# Low molecular weight protein-tyrosine-phosphatase: which binder side chains suit this target?

The target is a low molecular weight protein-tyrosine-phosphatase from unclassified Salinisphaera, possibly one domain of the full protein.

Target sequence: MRLILIKRVSTVCTGNICRSPLAEAILRKALPECEVTSAGVGALVGYPAEDHAQAIASENGLDIMTHRARQVTAAWAAEQDLILTMDAGHNEWFFRHAPQIRGRIFLLGHWQNTTEVPDPYGHDRAAFEKAFAQISAFSADWISRIRVMNG

Starting binder, the first working design: QSKKEKIKKLFKKAIKLLRKLEKNPNPEKLKELKEAVEELIKLKKDDDDDDDDDVRFYFIIIVYKYEQLNKR

Backbone model:
Amino acid sequence: MRLILIKRVSTVCTGNICRSPLAEAILRKALPECEVTSAGVGALVGYPAEDHAQAIASENGLDIMTHRARQVTAAWAAEQDLILTMDAGHNEWFFRHAPQIRGRIFLLGHWQNTTEVPDPYGHDRAAFEKAFAQISAFSADWISRIRVMNG
Amino acid sequence: QSKKEKIKKLFKKAIKLLRKLEKNPNPEKLKELKEAVEELIKLKKDDDDDDDDDVRFYFIIIVYKYEQLNKR
Repeated sequence: MRLILIKRVSTVCTGNICRSPLAEAILRKALPECEVTSAGVGALVGYPAEDHAQAIASENGLDIMTHRARQVTAAWAAEQDLILTMDAGHNEWFFRHAPQIRGRIFLLGHWQNTTEVPDPYGHDRAAFEKAFAQISAFSADWISRIRVMNG
Repeated sequence: QSKKEKIKKLFKKAIKLLRKLEKNPNPEKLKELKEAVEELIKLKKDDDDDDDDDVRFYFIIIVYKYEQLNKR
């Protein structure tokens, strides 16, 4: 029986329709033993992923069509072993609303000089492609480290 | 042996103990884990300027998981 030290991994952005659903899909595909979810600090609750995000995901073998945005709560956050955020504003939400889990919050771009993933919402497809490329590269760093922890 | 090598060895030991303890609670292995975590804390204190992000990540997760087990 395999024991999973990092079981619940979550990605967080603002609306939970552009950035965190893409990161969720990438991590879920690479880490089938983990329980991967996503949420937003100011979520468009119940909305599907943004059209550009859905198109880019599909073109890259990822399916986020069933994704529906959900709101971060302190109770949900406390259940996560690791939370991966897109920018400092998301981290500030946790520092203010759930400071006890601060140690489990990291930027997705942590391993790449703590680089943020800018919000592509309201911009063209090229902005979403750039965000996807960043999310993919940053997620690969996390996948490697989570696998080390989980053996 | 460098301090980073010692820290890496302690990480591997702590991870192995954590996996065993999640499966089968054992006071003796919990004591071994406590000693490993205390040594990691000591080594981190002595090297405050070390910005090795891998070390910081593994350290935080190991301490978190140890604290969850210790509450039981």

Structures and outcomes alike are computed, not measured: a model scores predicted interfaces, and every binding change below comes from those scores.

## 1. What does I61L do on helix 3, where I61 touches the target's I6 and M149?

The substitution is predicted to be harmful, so I61 stays in the working design. I61 packs against two greasy target side chains, I6 and M149. With L61 the model settles on no clear placement, so there are no new contacts to compare. Leucine is as greasy as isoleucine and about the same size, which suggests that the shape of the side chain matters here, not just its oiliness.

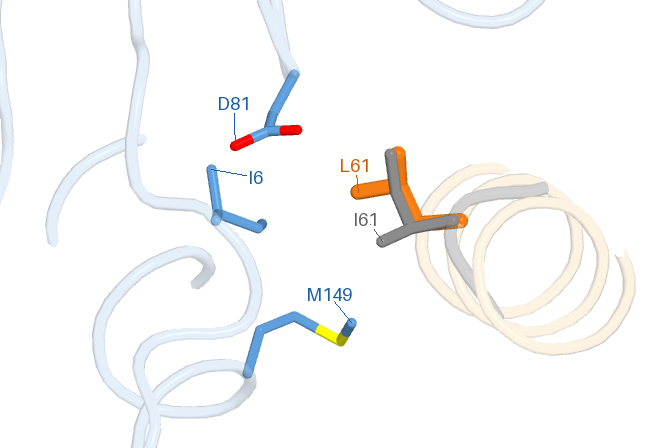
Close-up of I61L near the target's I6, D81 and M149, with the old side chain in gray, the new one in orange and the target's residues in blue. Throughout, dashed lines are the polar contacts of just the one model drawn; the discussion ignores those that don't recur across predictions.

## 2. Can K65 on helix 3 give up its charge, as in K65M?

Computed binding goes down sharply, and K65 is kept. This lysine does three things in the working design: it hydrogen-bonds to the backbone of the target's L5, packs against L5, and forms a salt bridge with the target's D81. The model finds no dependable pose for M65. Methionine is similar in length but uncharged, so the likely cost is the loss of a positive partner for the negative D81.

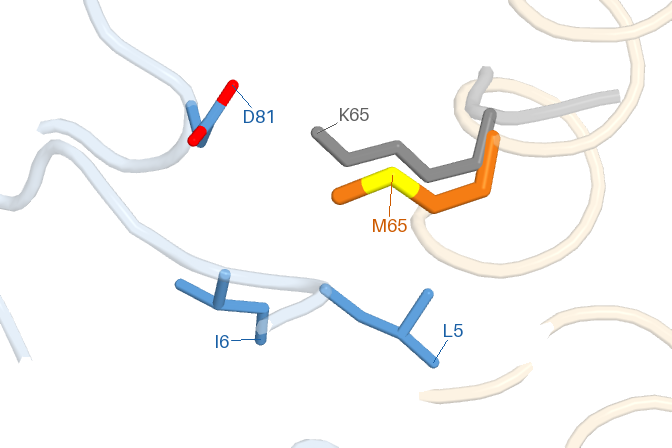
Close-up of K65M, drawn with the target's L5, I6 and D81.

## 3. What if F57, set among the target's F106, W111, W142 and R145, becomes methionine?

F57M is expected to hurt badly, and the working design does not change. F57 sits on helix 3 and packs against three aromatic target residues as well as R145. M57 gives no trustworthy placement, so its contacts cannot be read. Methionine is greasy but not aromatic, and a flat ring probably suits these aromatic neighbors better.

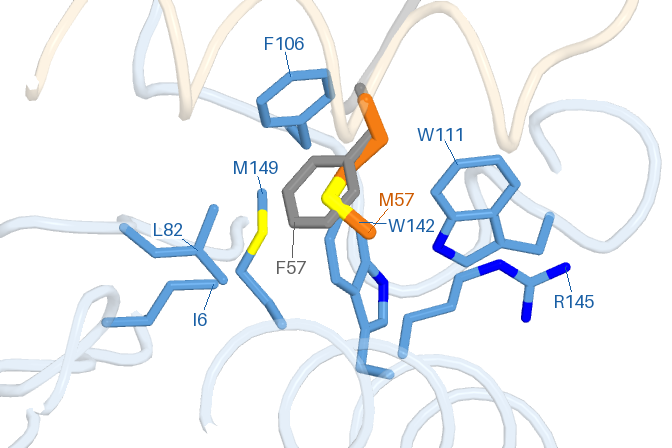
Close-up of F57M, with the target's I6, L82, F106, W111, W142, R145 and M149.

## 4. Does a different ring serve at the same place, as in F57H?

This variant is also predicted to be strongly harmful, and F57 remains. Histidine keeps an aromatic ring, yet the model again reaches no firm pose, so the old packing against the target's F106, W111, W142 and R145 has nothing to be compared with. Histidine's ring is smaller and polar, which suggests that aromaticity without greasiness is not enough here.

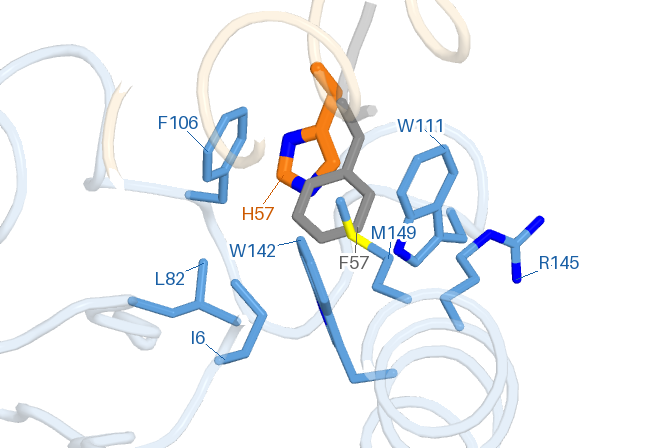
Close-up of F57H, with the target's I6, L82, F106, W111, W142, R145 and M149.

## 5. How does a polar side chain do at position 18, in L18Q?

Binding is computed to fall by a large margin, and L18 is retained. L18 lies on helix 1, where it packs against the target's L5, one greasy side chain against another. Q18 has no confidently modeled position. Glutamine is close to leucine in size but polar, so the probable problem is a polar group set against a greasy neighbor.

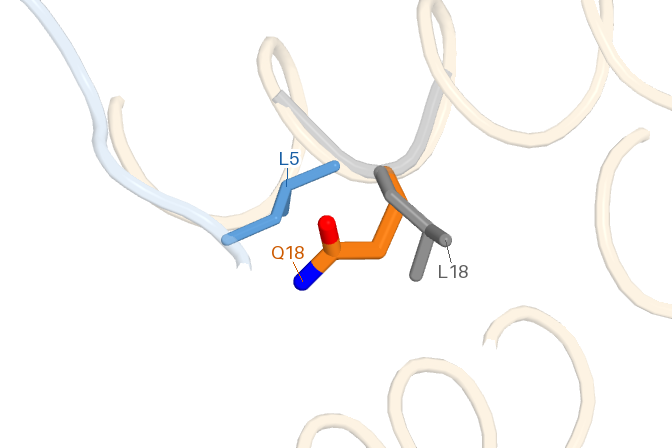
Close-up of L18Q by the target's L5, with the variant laid onto the earlier design's pose.

## 6. What does I61M bring to the site by the target's I6 and M149?

The substitution is predicted to be helpful, and it is carried forward: the working design now has M61. The old isoleucine packs against the target's I6 and M149. The methionine keeps both contacts and adds one with the target's R104. A longer, unbranched greasy side chain can plausibly reach farther while staying at home among greasy neighbors.

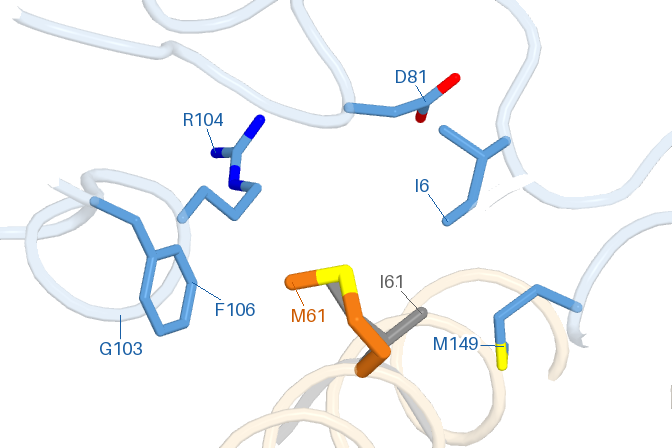
Close-up of I61M, with the target's I6, D81, G103, R104, F106 and M149.

## 7. Is there anything to gain from R56Y, where R56 has no steady contact with the target?

The model expects almost no change, so the substitution looks harmless and is not adopted. R56 is on helix 3, and Y56 does pick up a contact, packing against the target's F106. That added aromatic contact does not show up as better predicted binding, and the contacts alone do not say why.

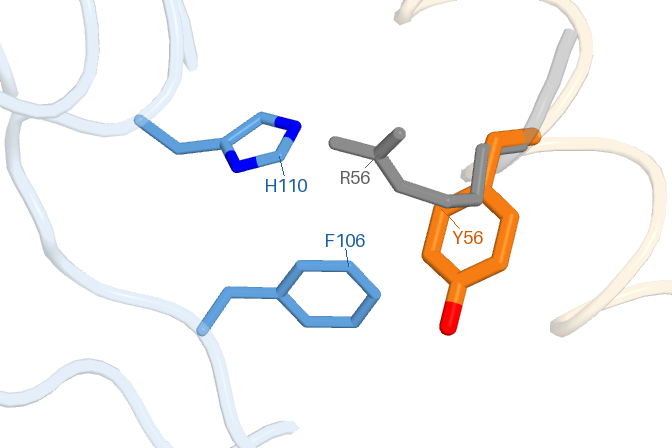
Close-up of R56Y, with the target's F106 and H110.

## 8. Is one positive charge as good as another at position 19, in R19K?

Computed binding goes down, and R19 stays. On helix 1, R19 packs against the target's L5 and G151 and hydrogen-bonds to the backbone of V148 and M149. K19 instead packs against the target's L3, L5 and N150, with a hydrogen bond to the backbone of N150 alone. Elsewhere, the binder's D53 loses its packing on the target's H110. Since the charge is kept, arginine's larger polar end may be what suits this stretch of target backbone.

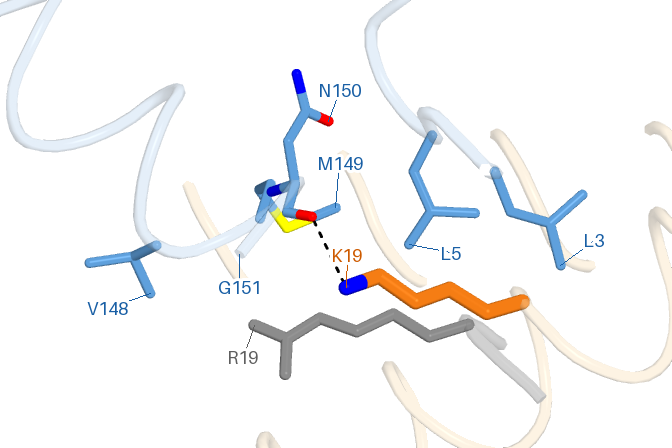
Close-up of R19K, with the target's L3, L5, V148, M149, N150 and G151.

## 9. What becomes of the polar contacts around Y64 in Y64I?

Y64I is predicted to be very harmful, and the tyrosine is kept. In the working design Y64, on helix 3, both hydrogen-bonds to and packs against the target's D81 and R104. I64 yields no reliable pose. Isoleucine's side chain cannot form hydrogen bonds, so it probably leaves these two charged target residues without a polar partner.

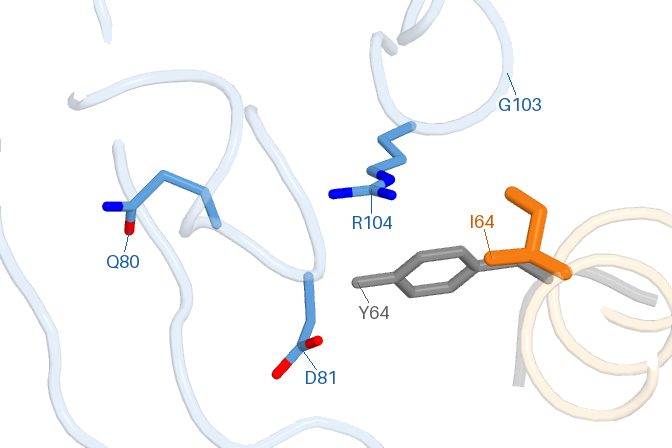
Close-up of Y64I, with the target's Q80, D81, G103 and R104.

## 10. Can a greasy side chain replace R19, as in R19I?

This substitution is expected to hurt, and R19 remains. The arginine's packing on the target's L5 survives with I19, but its packing on G151 goes, as do its hydrogen bonds to the backbone of V148 and M149. Isoleucine has no polar group with which to replace those bonds, which is the simplest explanation for the drop.

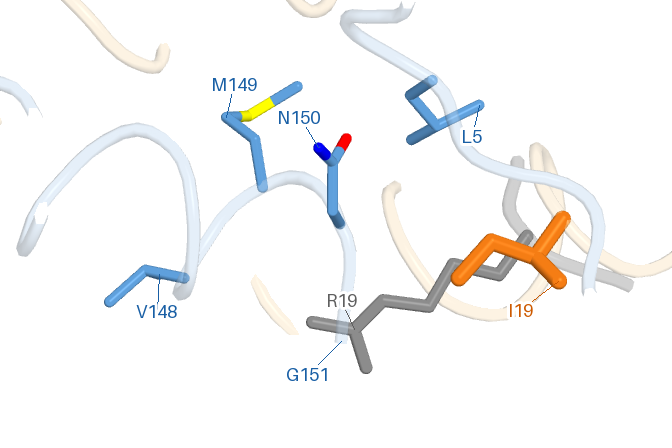
Close-up of R19I, with the target's L5, V148, M149, N150 and G151.

## 11. Would leucine fill the place of F57, in F57L?

Predicted binding drops steeply, so F57 is kept. The phenylalanine still packs against the target's F106, W111, W142 and R145, and L57 has no settled placement to set beside it. Leucine is greasy like phenylalanine but smaller and without a ring. That fits the idea that this site wants greasiness and aromaticity together.

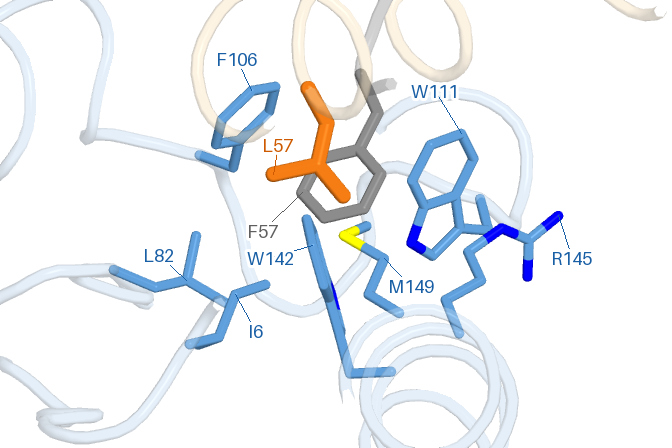
Close-up of F57L, with the target's I6, L82, F106, W111, W142, R145 and M149.

## 12. What does proline do in the middle of helix 3, in M61P?

It is predicted to be severely harmful, and M61 stays. The methionine touches the target's I6, R104 and M149, while P61 leaves the model without a clear pose. Proline is rigid and tends to disrupt helices, so the damage may well reach beyond one side chain to the helix that carries much of the interface.

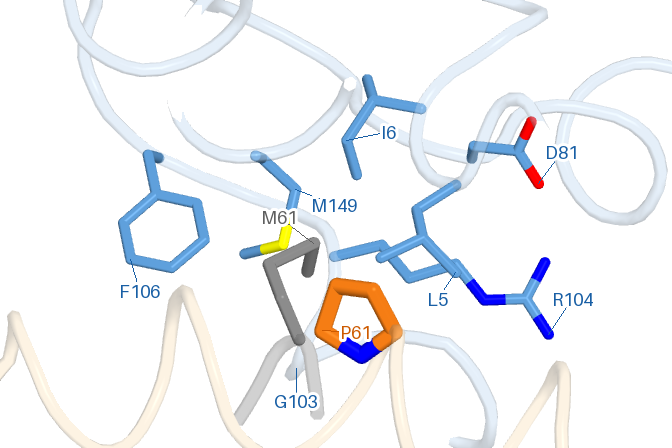
Close-up of M61P, with the target's L5, I6, D81, G103, R104, F106 and M149.

## 13. Does the charge on R56 matter, if R56Q removes it?

Apparently not: the variant is computed to bind about as well as the working design, which is left as it was. Neither R56 nor Q56 makes a steady contact with the target. A side chain that does not engage the target can plausibly change without much effect.

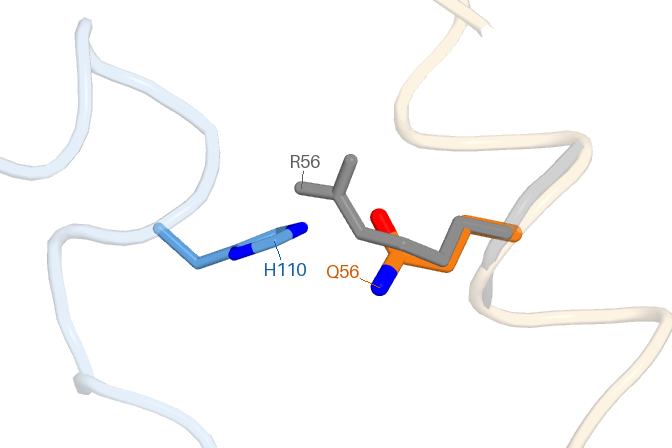
Close-up of R56Q, with the target's H110.

## 14. How small can the greasy side chain at position 57 be, judging by F57V?

Valine is expected to hurt a great deal, and F57 holds its place. As before, the phenylalanine's neighbors are the target's F106, W111, W142 and R145, and V57 has no confident pose among them. Valine is much smaller than phenylalanine and has no ring, so it probably fills too little of the space between those large side chains.

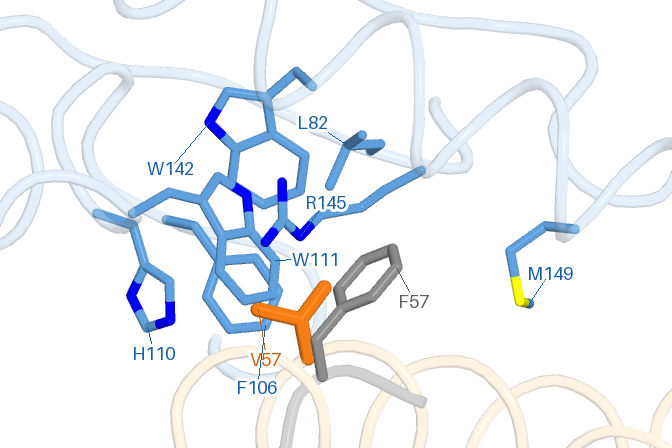
Close-up of F57V, with the target's L82, F106, H110, W111, W142, R145 and M149.

## 15. Is a bigger aromatic an advantage at position 58, in Y58W?

The model predicts a large loss, and Y58 is retained. This helix 3 tyrosine packs against the target's R145, V148 and M149, whereas W58 keeps only V148. The binder's neighboring F57 also loses its contact with R145. Tryptophan is bulkier than tyrosine, and the likeliest reading is that it fits less well here.

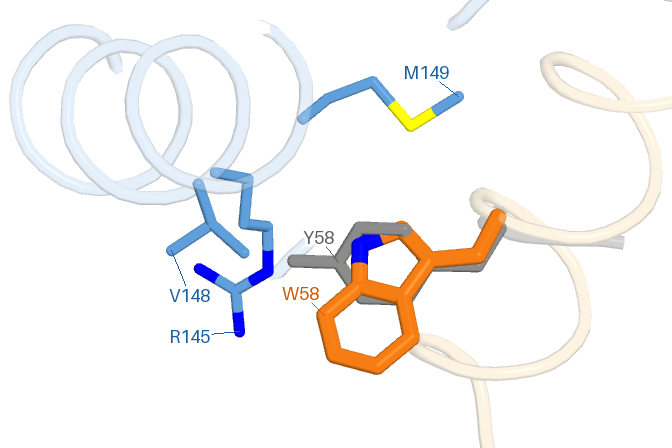
Close-up of Y58W, with the target's R145, V148 and M149.

## 16. What happens by the target's G103 when I60Q swaps a greasy side chain for a polar one?

Computed binding goes up by a large margin, and Q60 joins M61 in the working design. I60, on helix 3, packs only against the target's G103; Q60 keeps that contact and adds F106. Other binder residues gain too: the backbone of D53 hydrogen-bonds to the target's H110, D54 hydrogen-bonds to W111, and F57 now packs on M149. Glutamine's longer side chain may explain the extra reach to F106, though how it leads to the gains elsewhere is not clear from the contacts.

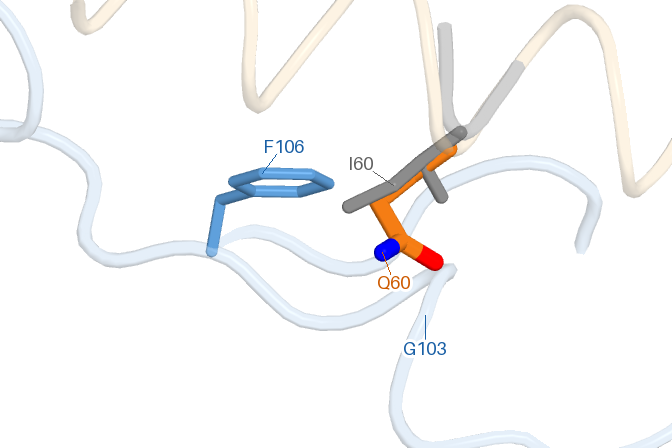
Close-up of I60Q, with the target's G103 and F106.

## 17. Does Y58W fare differently now that Q60 is in place?

It is still predicted to be harmful, though less drastically than before, and Y58 stays. This time W58 keeps all three of the tyrosine's contacts, with the target's R145, V148 and M149. The changes lie around it: the binder's R19 loses packing on N150, D53 loses packing on W111, and D54 trades its hydrogen bond to W111 for packing. Tryptophan's extra bulk may push neighboring contacts out of place.

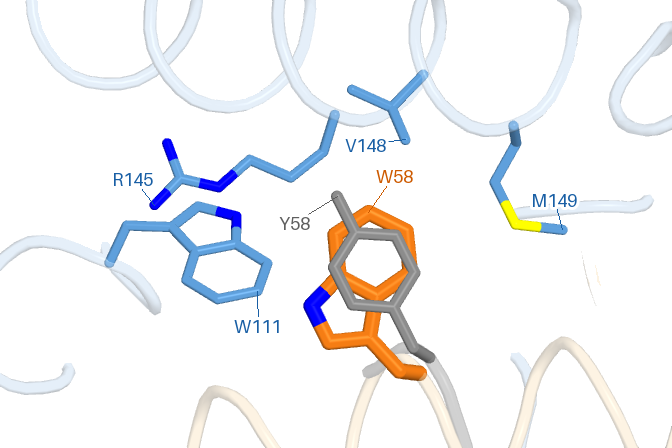
Close-up of Y58W in the design with Q60, with the target's W111, R145, V148 and M149.

## 18. Can I15, which rests on the target's M149, become a lysine in I15K?

The substitution is expected to hurt severely, and I15 is kept. K15, on helix 1, actually makes more contacts than the isoleucine: it packs on the target's L5 and M149 and hydrogen-bonds to the backbone of V148. The binder's F11 also gains packing on M149. Against that, L18 loses L5, and R19 gives up its hydrogen bonds to the backbone of V148 and M149 for one to N150, while coming near the like charge of the target's R2. A new positive charge probably disturbs this greasy patch and its neighbors more than its own contacts repay.

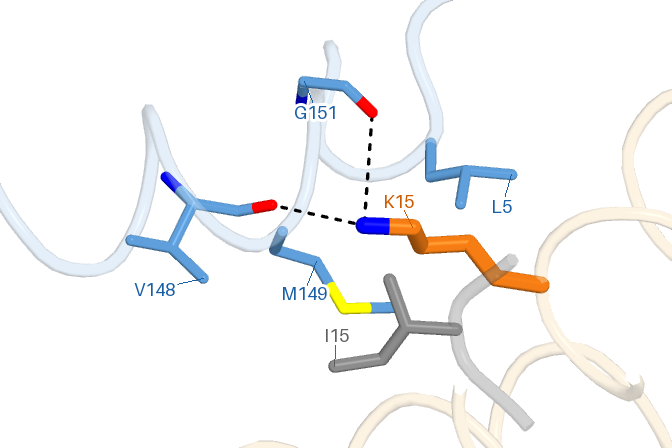
Close-up of I15K, with the target's L5, V148, M149 and G151.

## 19. What if Y58 gives up its ring for a charge, in Y58K?

Predicted binding falls heavily, and the tyrosine remains. Y58 packs on the target's R145, V148 and M149; K58 manages only a faint contact with M149. The binder's R19 also loses its packing on N150 and G151, and D54 its hydrogen bond to W111. Lysine has no ring, and its positive charge is a poor match for the equally positive R145.

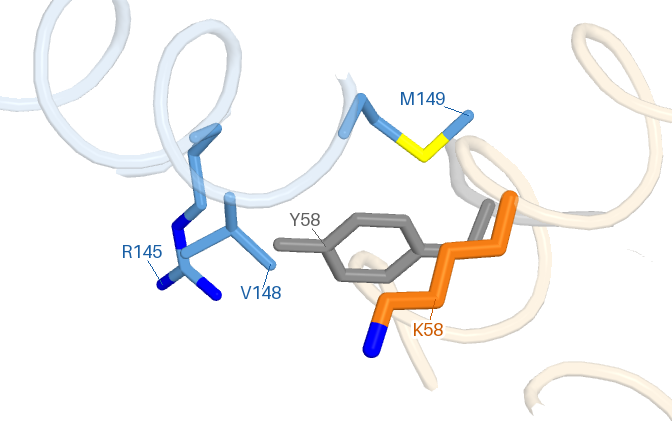
Close-up of Y58K, with the target's R145, V148 and M149.

## Which design comes out best, and what does this target want from a binder?

The best design overall is the starting binder with I60Q and I61M, and its predicted binding is far better than the start's.

Final design: QSKKEKIKKLFKKAIKLLRKLEKNPNPEKLKELKEAVEELIKLKKDDDDDDDDDVRFYFQMIVYKYEQLNKR

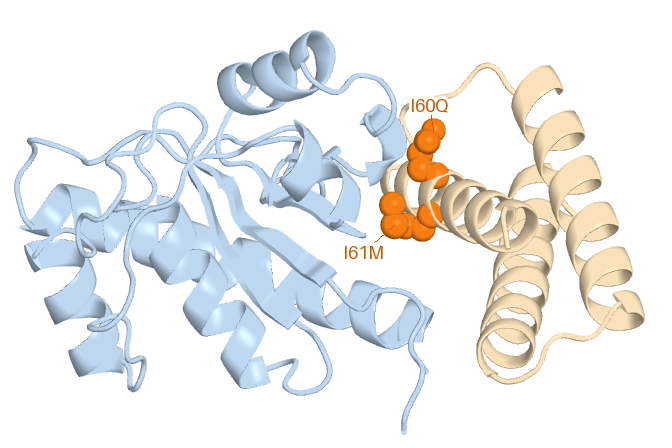
The whole final complex, with the target in pale blue, the binder in pale orange and the side chains that differ from the start as orange spheres.

The predictions favor a binder whose helix 3 carries most of the interface. Position 57 wants phenylalanine, a side chain both greasy and aromatic, among the target's F106, W111 and W142; methionine, leucine, valine and histidine are all computed to be much worse. Position 58 favors tyrosine over both tryptophan and lysine. Position 61 favors a long, greasy methionine over isoleucine, while leucine and especially proline are best avoided.

Polar side chains pay off where they have partners. Y64 suits the target's D81 and R104, and K65 suits D81 and the backbone of L5; the one greasy replacement tried at each is predicted to be very harmful. At position 60, glutamine is favored over isoleucine, though no other residue is tried there.

On helix 1, I15 and L18 should stay greasy, since lysine at the first and glutamine at the second are expected to cost a great deal. R19 is preferred over both lysine and isoleucine, probably for its hydrogen bonds to the backbone of the target's V148 and M149. Position 56 is tolerant: tyrosine and glutamine both leave predicted binding about where it was, so it offers freedom but no evident gain.